The target is a protein from Agaricomycetes fungi that contains a clathrin/coatomer adaptor, adaptin-like N-terminal domain. Its sequence, which may cover only one domain, is: MDVPFLSSGAMSRAHYALVRNVEDATSPPMADQYLLEEVENIRSRLSRPTSARQTKECLITLLYCSMNCTVPLPSLECALPHALNLAEAGKSVQDKRIGYLYCVDMMPKSHELQLMLVNTLRKDIEALEVSRICLALDVLIQDPSEDVVPAIRDRLQDLLSHNSSTSCTTARVASLQIA

The starting design is a 73-residue minibinder: RRRRFFDSPEERRERLERMPKILSFLGVDMSGFDPDSLPGSSSFLGHLLALLASDDPDAVREFERSYRRYKRR

Predicted complex (target, then binder):
């Protein structure tokens, strides 16, 4: 059955060509070959300087590959520094969201970059922009950390009591259950 | 034809556990979400993930409407 959902072309042609080739493959080994080849292409691209747009597209396609390949993939941890940089330095909440999603989904809890992820979250929660605060809270709701919530407790209480807080912010803090 | 998750039960379970996180990050309304009623194709997943890159503020709403049409079949 053909999928009725078509995106507006937000990704490059390479992403949609991969998706089509995987869908049209006659066997799992054939689909896995397309996925493995694209993972290696992406790893090569990420070894060179890349724009934020190229980086986010690479991360999105790597998530796709990791969810569809039936054989072990090469380590996708090589993209974690790029994801973390996108989460920290992304120009929009959309870009930052992609960086955070990749980190939450792909970074082992024992990974050396976990401390940097914590620091990135703290910077967003302490920001003035509601969009950055809400994004960081969404990440913590999906991936709670014993290290982060205590460190930001005063900020969370301030967000609950300050008259400039939005209902969006207040609901998210309540979900974290600040004591 | 191409309902292409030739996956084991374990692989299907892994995909279904990761989907709620993606949908939550997209802001999709999770009420009424049924993982077992999702299209069983890699193409669905590829287009869902592409929403992360969309600049169109209505893209999630259009995706949800398309999903409802699909589900009714």
């Amino acid at each position: 059955m053909d999928v009725p959902f078509l995106s507006s072309g937000a990704m490059s042609r390479a992403h949609y060509a991969l998706v089509r080739n995987v869908e049209d493959a006659t066997s799992p080994p054939m689909a896995d070959q397309y996925l493995l080849e694209e993972v290696e292409n992406i790893r090569s691209r990420l070894s060179r300087p890349t724009s934020a747009r190229q980086t986010k597209e690479c991360l999105i396609t790597l998530l796709y590959c990791s969810m569809n390949c039936t054989v072990p993939l090469p380590s996708l941890e090589c993209a974690l520094p790029h994801a973390l940089n996108l989460a920290e330095a992304g120009k929009s909440v959309q870009d930052k969201r992609i960086g955070y999603l990749y980190c939450v989904d792909m970074m082992p809890k024992s990974h050396e970059l976990q401390l940097m992820l914590v620091n990135t979250l703290r910077k967003d929660i302490e920001a003035l922009e509601v969009s950055r605060i809400c994004l960081a809270l969404d990440v913590l709701i999906q991936d709670p950390s014993e290290d982060v919530v205590p460190a930001i407790r005063d900020r969370l209480q301030d967000l609950l009591s300050h008259n400039s807080s939005t209902s969006c912010t207040t609901a998210r803090v309540a979900s974290l259950q600040i004591a | 034809r191409r309902r292409r998750f030739f996956d084991s039960p374990e692989e299907r379970r892994e995909r279904l556990e990761r989907m709620p996180k993606i949908l939550s990050f997209l802001g999709v309304d999770m009420s009424g979400f049924d993982p077992d009623s999702l299209p069983g194709s890699s193409s669905f997943l590829g287009h869902l993930l592409a929403l992360l890159a969309s600049d169109d503020p209505d893209a999630v709403r259009e995706f949800e409407r398309s999903y409802r049409r699909y589900k009714r079949r």

The site combines a surface of target helices with the target's N-terminal loop. In the starting design, the binder's second helix lies along target Tyr16, Glu23, Ile60, Leu63 and Tyr64. Its first helix faces Met67, Arg97, Leu101, Asp105 and Gln142, and its third meets Phe5 in the loop.

All structures and outcomes here come from computation, and none has been measured in the laboratory. Each candidate is made from, and compared with, the best design so far, called the parent sequence.

## Candidate 1

With Ile22→Val, Leu49→Gln and Ser66→Ile in the binder, this candidate ranks far lower than the parent sequence. In the parent, Ile22 of the first helix rests against target Met67 and Leu101, Leu49 of the second against Leu63 and Tyr64, and Ser66 of the third against Phe5.

The mutant cannot be placed reliably on the target, so there are no new contacts to read. Putting a polar amide against a hydrophobic surface makes Gln49 a plausible culprit, but either of the other mutations could contribute. None is kept.

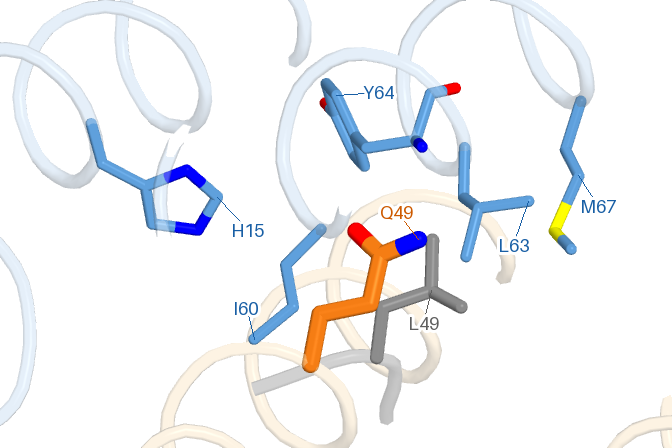
Binder Leu49→Gln near target His15, Ile60, Leu63, Tyr64 and Met67, with the old side chain in gray, the new one in orange and target residues in blue. In every panel, a dashed line is a polar contact in that particular model; the text goes by what most predictions agree on, which may be fewer bonds.

## Candidate 2

Ser43→Leu, in the binder's second helix, improves the modelled interface. The serine touches target Glu23 and hydrogen-bonds to it through the backbone. Leucine stays against Glu23 and also reaches Val3 in the target's loop. Next door, binder Ser42 trades its backbone hydrogen bond to Glu23 for one to Tyr64, though it no longer nestles against that tyrosine, and binder Pro39 leaves target Phe5.

The likely benefit is that a longer, nonpolar side chain covers hydrophobic surface that serine cannot reach. Leu43 becomes part of the parent sequence.

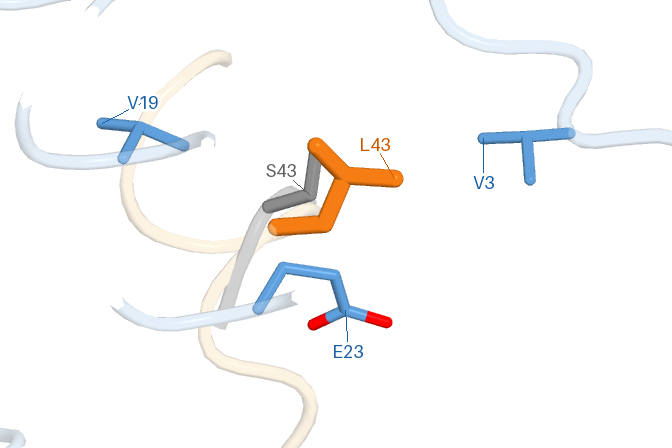
Binder Ser43→Leu beside target Val3, Val19 and Glu23.

## Candidate 3

Changing Leu52→Tyr in the second helix makes the modelled interface deteriorate sharply. Leucine sits among target Ile60, Ile98 and Leu101, an entirely aliphatic group. Tyrosine retains only Ile98 of these and lies against Gln94 and Arg97, hydrogen-bonding to both, to Gln94 through its backbone.

The first helix readjusts too. Binder Ser24 loses target Gln142 and Phe25 loses Tyr100, while Lys21 picks up a backbone hydrogen bond to Gln142. The ring probably does not fit the space leucine fills, and new hydrogen bonds appear to be poor compensation for lost hydrophobic packing. Leu52 stays.

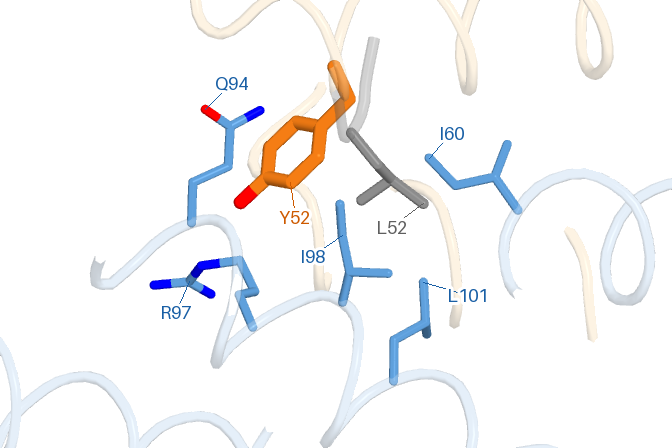
Binder Leu52→Tyr among target Ile60, Gln94, Arg97, Ile98 and Leu101.

## Candidate 4

Predicted binding is essentially unchanged by Phe25→Asn in the first helix. Phenylalanine spreads across target Arg97, Tyr100, Leu101, Val139 and Gln142, with a backbone hydrogen bond to Arg97. The smaller asparagine still touches Arg97 and Leu101, and it hydrogen-bonds to Gln142 as binder Ser24 lets go of that residue.

New contacts elsewhere, including binder Ala50 with target Met11 and a backbone hydrogen bond from Leu52 to Gln94, may offset the missing ring. A residue with many neighbors is therefore not necessarily indispensable. With nothing gained, the parent sequence keeps Phe25.

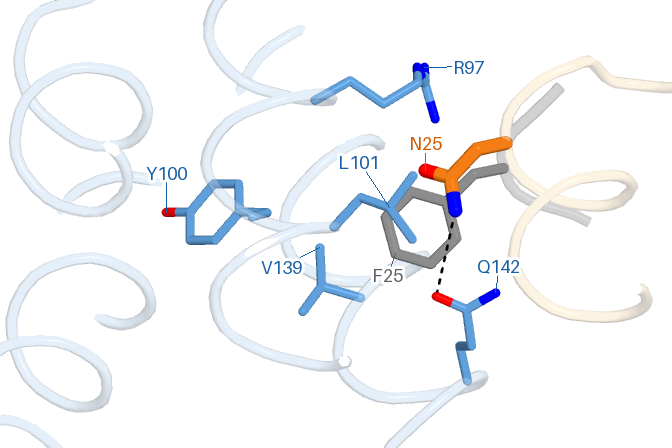
Binder Phe25→Asn with target Arg97, Tyr100, Leu101, Val139 and Gln142.

## Candidate 5

The combination of Ser24→Arg, Ser42→Pro and Leu45→Val ranks higher than the parent sequence. In the first helix, Arg24 remains against target Gln142 without serine's hydrogen bond. At the start of the second helix, Pro42 gives up serine's hydrogen bond to Glu23, preserves the backbone bond to Tyr64 and adds contact with Val22 and Asn68. Val45 touches Tyr64 and Met67, just as leucine does.

Elsewhere, binder Met19 meets target Met67, Pro39 meets Pro4, and Leu43 reaches Leu6. Proline is often comfortable at the beginning of a helix and may steady this one, but no variant separates the mutations, so the credit belongs to the set. All three are carried forward.

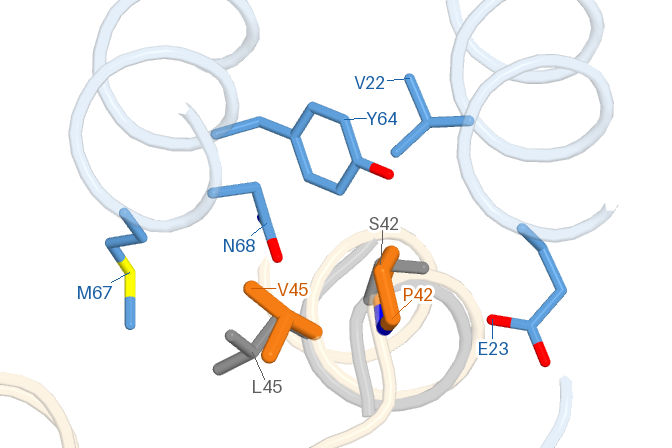
Binder Ser42→Pro and Leu45→Val near target Val22, Glu23, Tyr64, Met67 and Asn68.

## Candidate 6

Ala50→Ser, in the second helix, reduces predicted binding. Both residues touch target Tyr16, so the differences lie around them. Backbone hydrogen bonds from binder Gly46 to target His15 and from His47 to Ser7 disappear, as does the contact of Pro39 with Pro4, while binder Ala53 gains Ala10.

A hydroxyl is costly to bury without a partner, and serine favors helices less than alanine does. Either effect could unsettle this closely fitted stretch. The mutation is dropped.

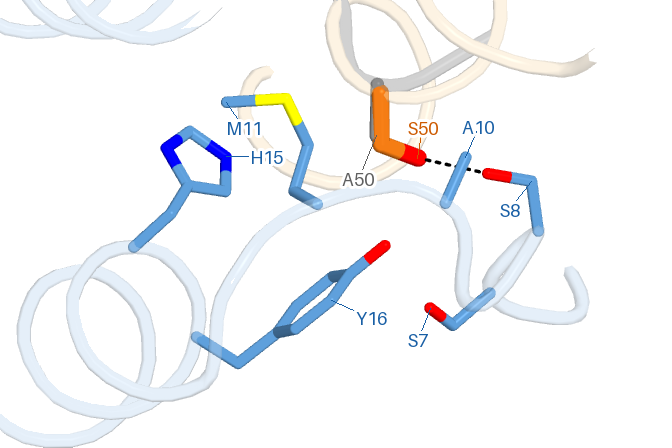
Binder Ala50→Ser surrounded by target Ser7, Ser8, Ala10, Met11, His15 and Tyr16.

## Candidate 7

After Arg72→Ala, near the end of the third helix, the design ranks about level with the parent sequence. Neither side chain makes a lasting contact with the target, which probably explains why removing the charge matters so little. Arg72 is retained.

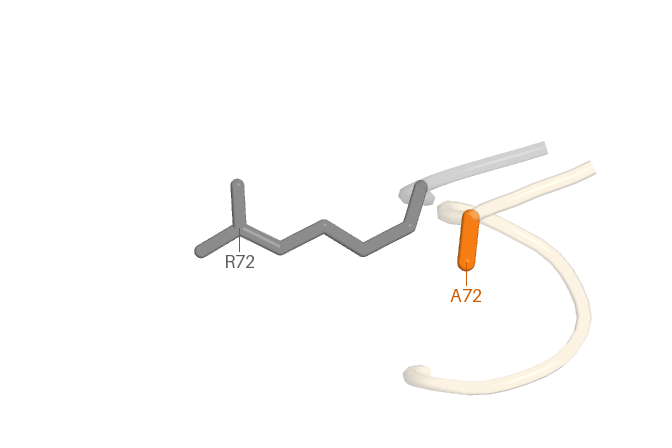
Binder Arg72→Ala, with no target residue close enough to be drawn.

## Candidate 8

The binder mutation Ser66→Phe, in the third helix, ranks worse. Serine only grazes target Pro4 and Phe5, whereas phenylalanine presses against both, as an aromatic ring readily can. Binder Leu51 also gains target Ser7, and Ala53 gains Ala10.

However, binder Pro39 loses target Pro4, Pro42 loses Asn68, and Leu43 loses Leu6. The added bulk may reposition the target's loop at the expense of its fit around the second helix. The parent sequence keeps its serine.

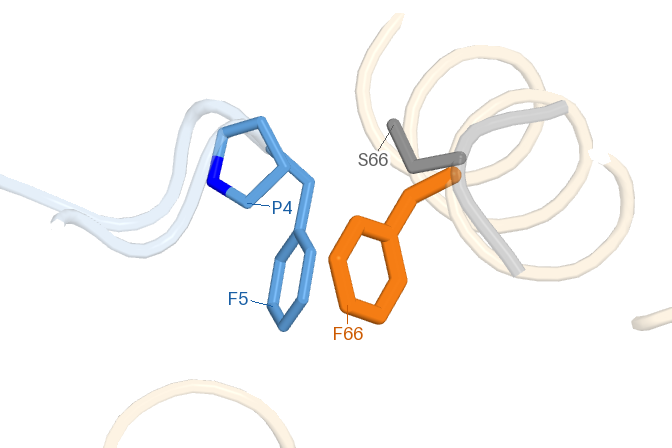
Binder Ser66→Phe next to target Pro4 and Phe5.

## Candidate 9

When Ala50→Ser, Ser66→Phe and Arg69→Glu enter the binder together, the modelled interface deteriorates. Ser50 still touches target Tyr16, and Phe66 now leans on Pro4 alone. Position 69, in the third helix, has no stable target partner with either charge.

Binder Pro39 and Phe44 both lose target Pro4, and the backbone hydrogen bond from Gly46 to His15 is gone. Ser50 and Phe66 are each unfavorable alone, so they could account for the result, leaving the effect of Glu69 unknown. None is adopted.

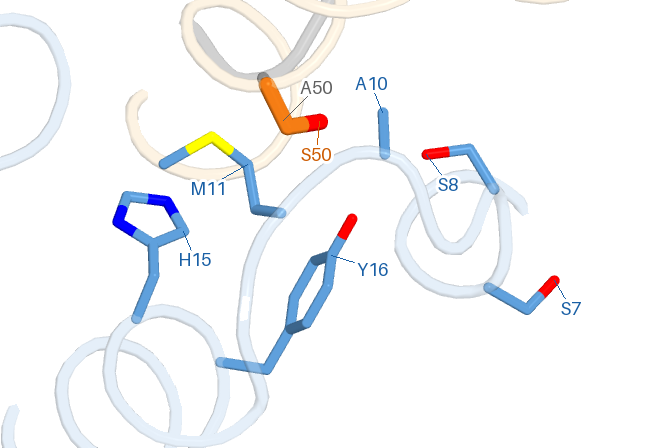
Binder Ala50→Ser with target Ser7, Ser8, Ala10, Met11, His15 and Tyr16.

## Candidate 10

Phe6→Met, in the binder's N-terminal loop, leaves the ranking much as it was. The phenylalanine ring rests on target Pro28, while the flexible methionine finds no consistent partner. This peripheral contact seems to contribute little, and the parent sequence is unchanged.

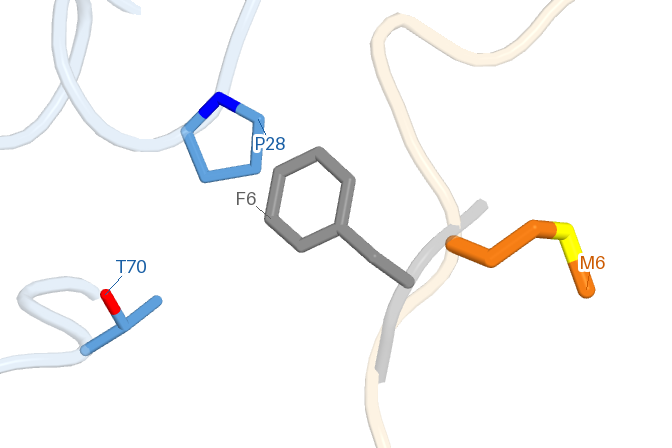
Binder Phe6→Met near target Pro28 and Thr70.

## Candidate 11

With Lys21→Leu in the first helix, predicted binding holds roughly steady. Lysine just brushes target Gln142, whereas leucine settles against Leu101, Val104, Asp105 and Gln142.

The added contacts alone do not explain this outcome. One possibility is that covering hydrophobic Leu101 and Val104 is offset by placing a nonpolar group beside charged Asp105. Lys21 remains.

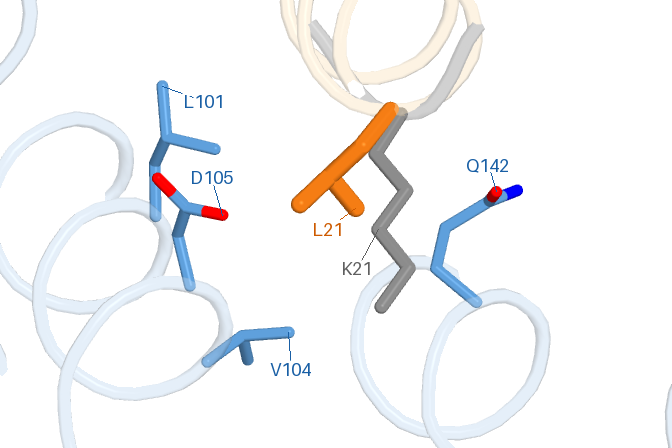
Binder Lys21→Leu facing target Leu101, Val104, Asp105 and Gln142.

## Candidate 12

The loop mutation Phe6→Gln ranks about the same as the parent sequence. Like methionine, glutamine gives up target Pro28 and finds no regular replacement. Farther away, binder Pro42 exchanges its backbone hydrogen bond to target Tyr64 for packing contact, Val45 loses Tyr64, and Met19 loses Met67.

Since polar and nonpolar substitutes fare alike, position 6 appears tolerant. Phe6 stays by default.

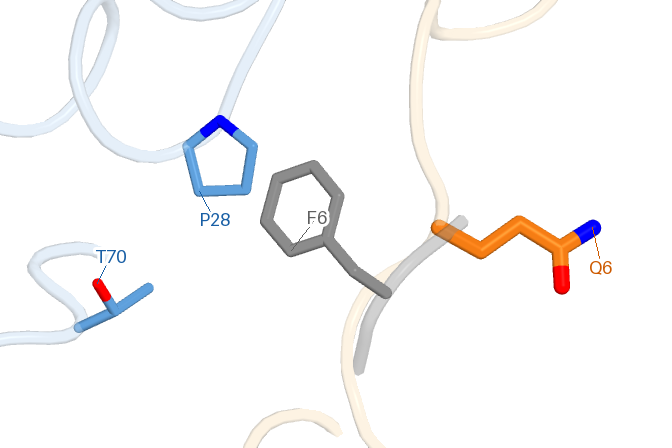
Binder Phe6→Gln in the vicinity of target Pro28 and Thr70.

## Candidate 13

Combining Ala50→Ser, Leu51→Trp and Ser66→Phe in the binder greatly reduces predicted binding. Ser50 keeps target Tyr16 and now hydrogen-bonds to Ser8. In the second helix, Leu51 touches target Phe5, but tryptophan lies against Leu6 and Ser8 and hydrogen-bonds to the Leu6 backbone. Phe66 contacts Phe5 and Leu6, where serine skims Pro4 and Phe5.

Meanwhile, binder Pro39 loses target Pro4, Leu43 loses Leu6, and Pro42 loses its backbone bond to Tyr64. The large rings plausibly force the target's loop into a less favorable arrangement. Tryptophan may deepen the penalty seen with Ser50 and Phe66, but it is not tested alone. The set is discarded.

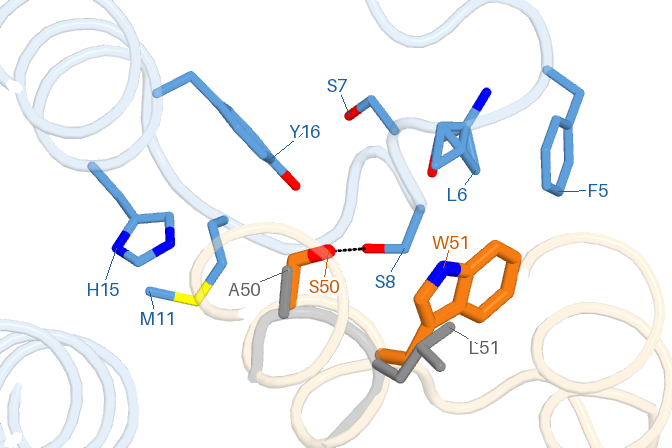
Binder Ala50→Ser and Leu51→Trp with target Phe5, Leu6, Ser7, Ser8, Met11, His15 and Tyr16.

## Candidate 14

A candidate carrying Arg24→Val, Pro39→Ser and Leu51→Ile ranks lower. Val24 keeps target Gln142 and adds Asp138, an acidic neighbor whose charge it cannot complement. In the loop before the second helix, Pro39 rests on target Val3 and Pro4, but serine only skirts Met1 and Asp2. Ile51 leaves Phe5 and makes slight contact with Arg97.

The binder shifts on the target. His47 gains target Phe5, but Leu43 loses Leu6, Phe44 loses Pro4, and Pro42 loses its backbone bond to Tyr64. A poorer fit to the target's loop is a reasonable explanation, although no single mutation can be blamed. None is kept.

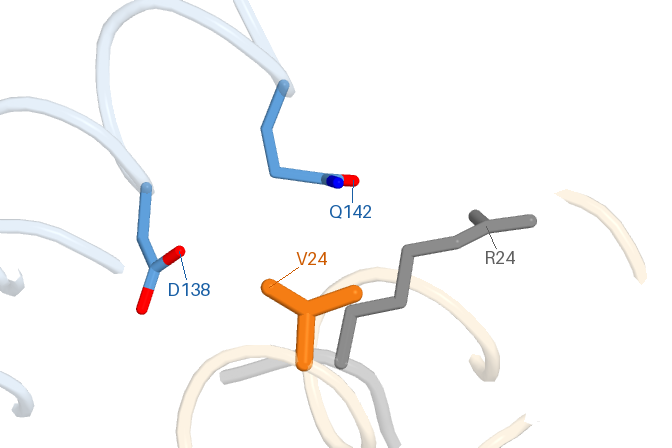
Binder Arg24→Val beside target Asp138 and Gln142.

## Candidate 15

The modelled interface deteriorates with His47→Gln in the second helix. Histidine fits against target Leu6, Ser7 and Tyr16, and forms hydrogen bonds with both the backbone and the side chain of Ser7. Glutamine touches only Phe5. Binder Pro39 and Leu43 also lose target Pro4 and Leu6, respectively, while Ala53 gains Ala10.

Glutamine can donate and accept hydrogen bonds, so polarity alone seems insufficient. The flat, rigid imidazole probably supplies the geometry needed to pack and bond at once. His47 is retained.

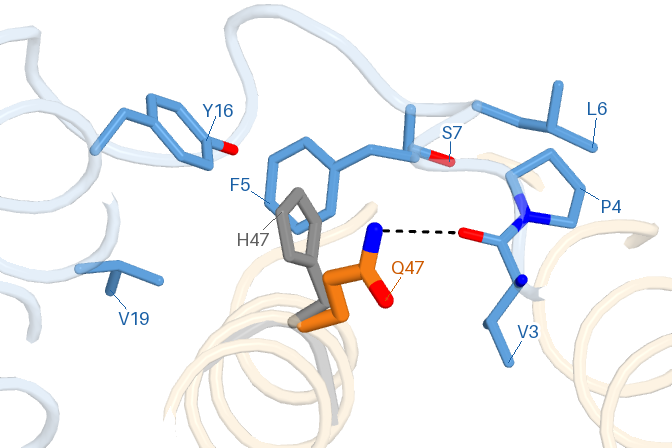
Binder His47→Gln amid target Val3, Pro4, Phe5, Leu6, Ser7, Tyr16 and Val19.

## The final design

The best design overall is candidate 5, which carries Ser24→Arg, Ser42→Pro, Ser43→Leu and Leu45→Val relative to the start. It ranks far higher than the starting design, and its interface is predicted with confidence.

Its sequence is: RRRRFFDSPEERRERLERMPKILRFLGVDMSGFDPDSLPGSPLFVGHLLALLASDDPDAVREFERSYRRYKRR

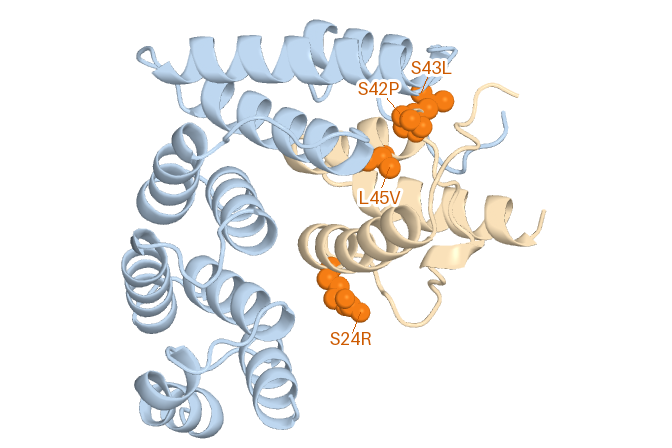
The whole final complex, with the target in pale blue, the binder in pale orange and side chains that differ from the start as orange spheres.

## What this target wants from a binder

The predictions favor a closely fitted second helix that engages both the target's helices and its N-terminal loop. On the binder, they favor leucine at 43 to reach target Val3 and Leu6, histidine at 47 to bond with Ser7, alanine at 50 against Tyr16, and leucine at 52 among Ile60, Ile98 and Leu101. Pro42 and Val45, beside target Tyr64, are favored as a set with Arg24. Nonpolar residues at binder positions 22, 39, 49 and 51 also look worth preserving, though that evidence comes only from combined mutations.

In the first helix, binder Arg18 hydrogen-bonds to target Ser66 and forms a salt bridge with Asp105, but its importance is untested. Binder positions 6, 21, 25 and 72 tolerate the substitutions tried, without gain.

The predictions argue against tyrosine at binder position 52, serine at 50, glutamine at 47 and phenylalanine at 66. Above all, they discourage adding bulk or hydrogen bonds at the cost of the hydrophobic fit around the second helix and its hold on the target's loop.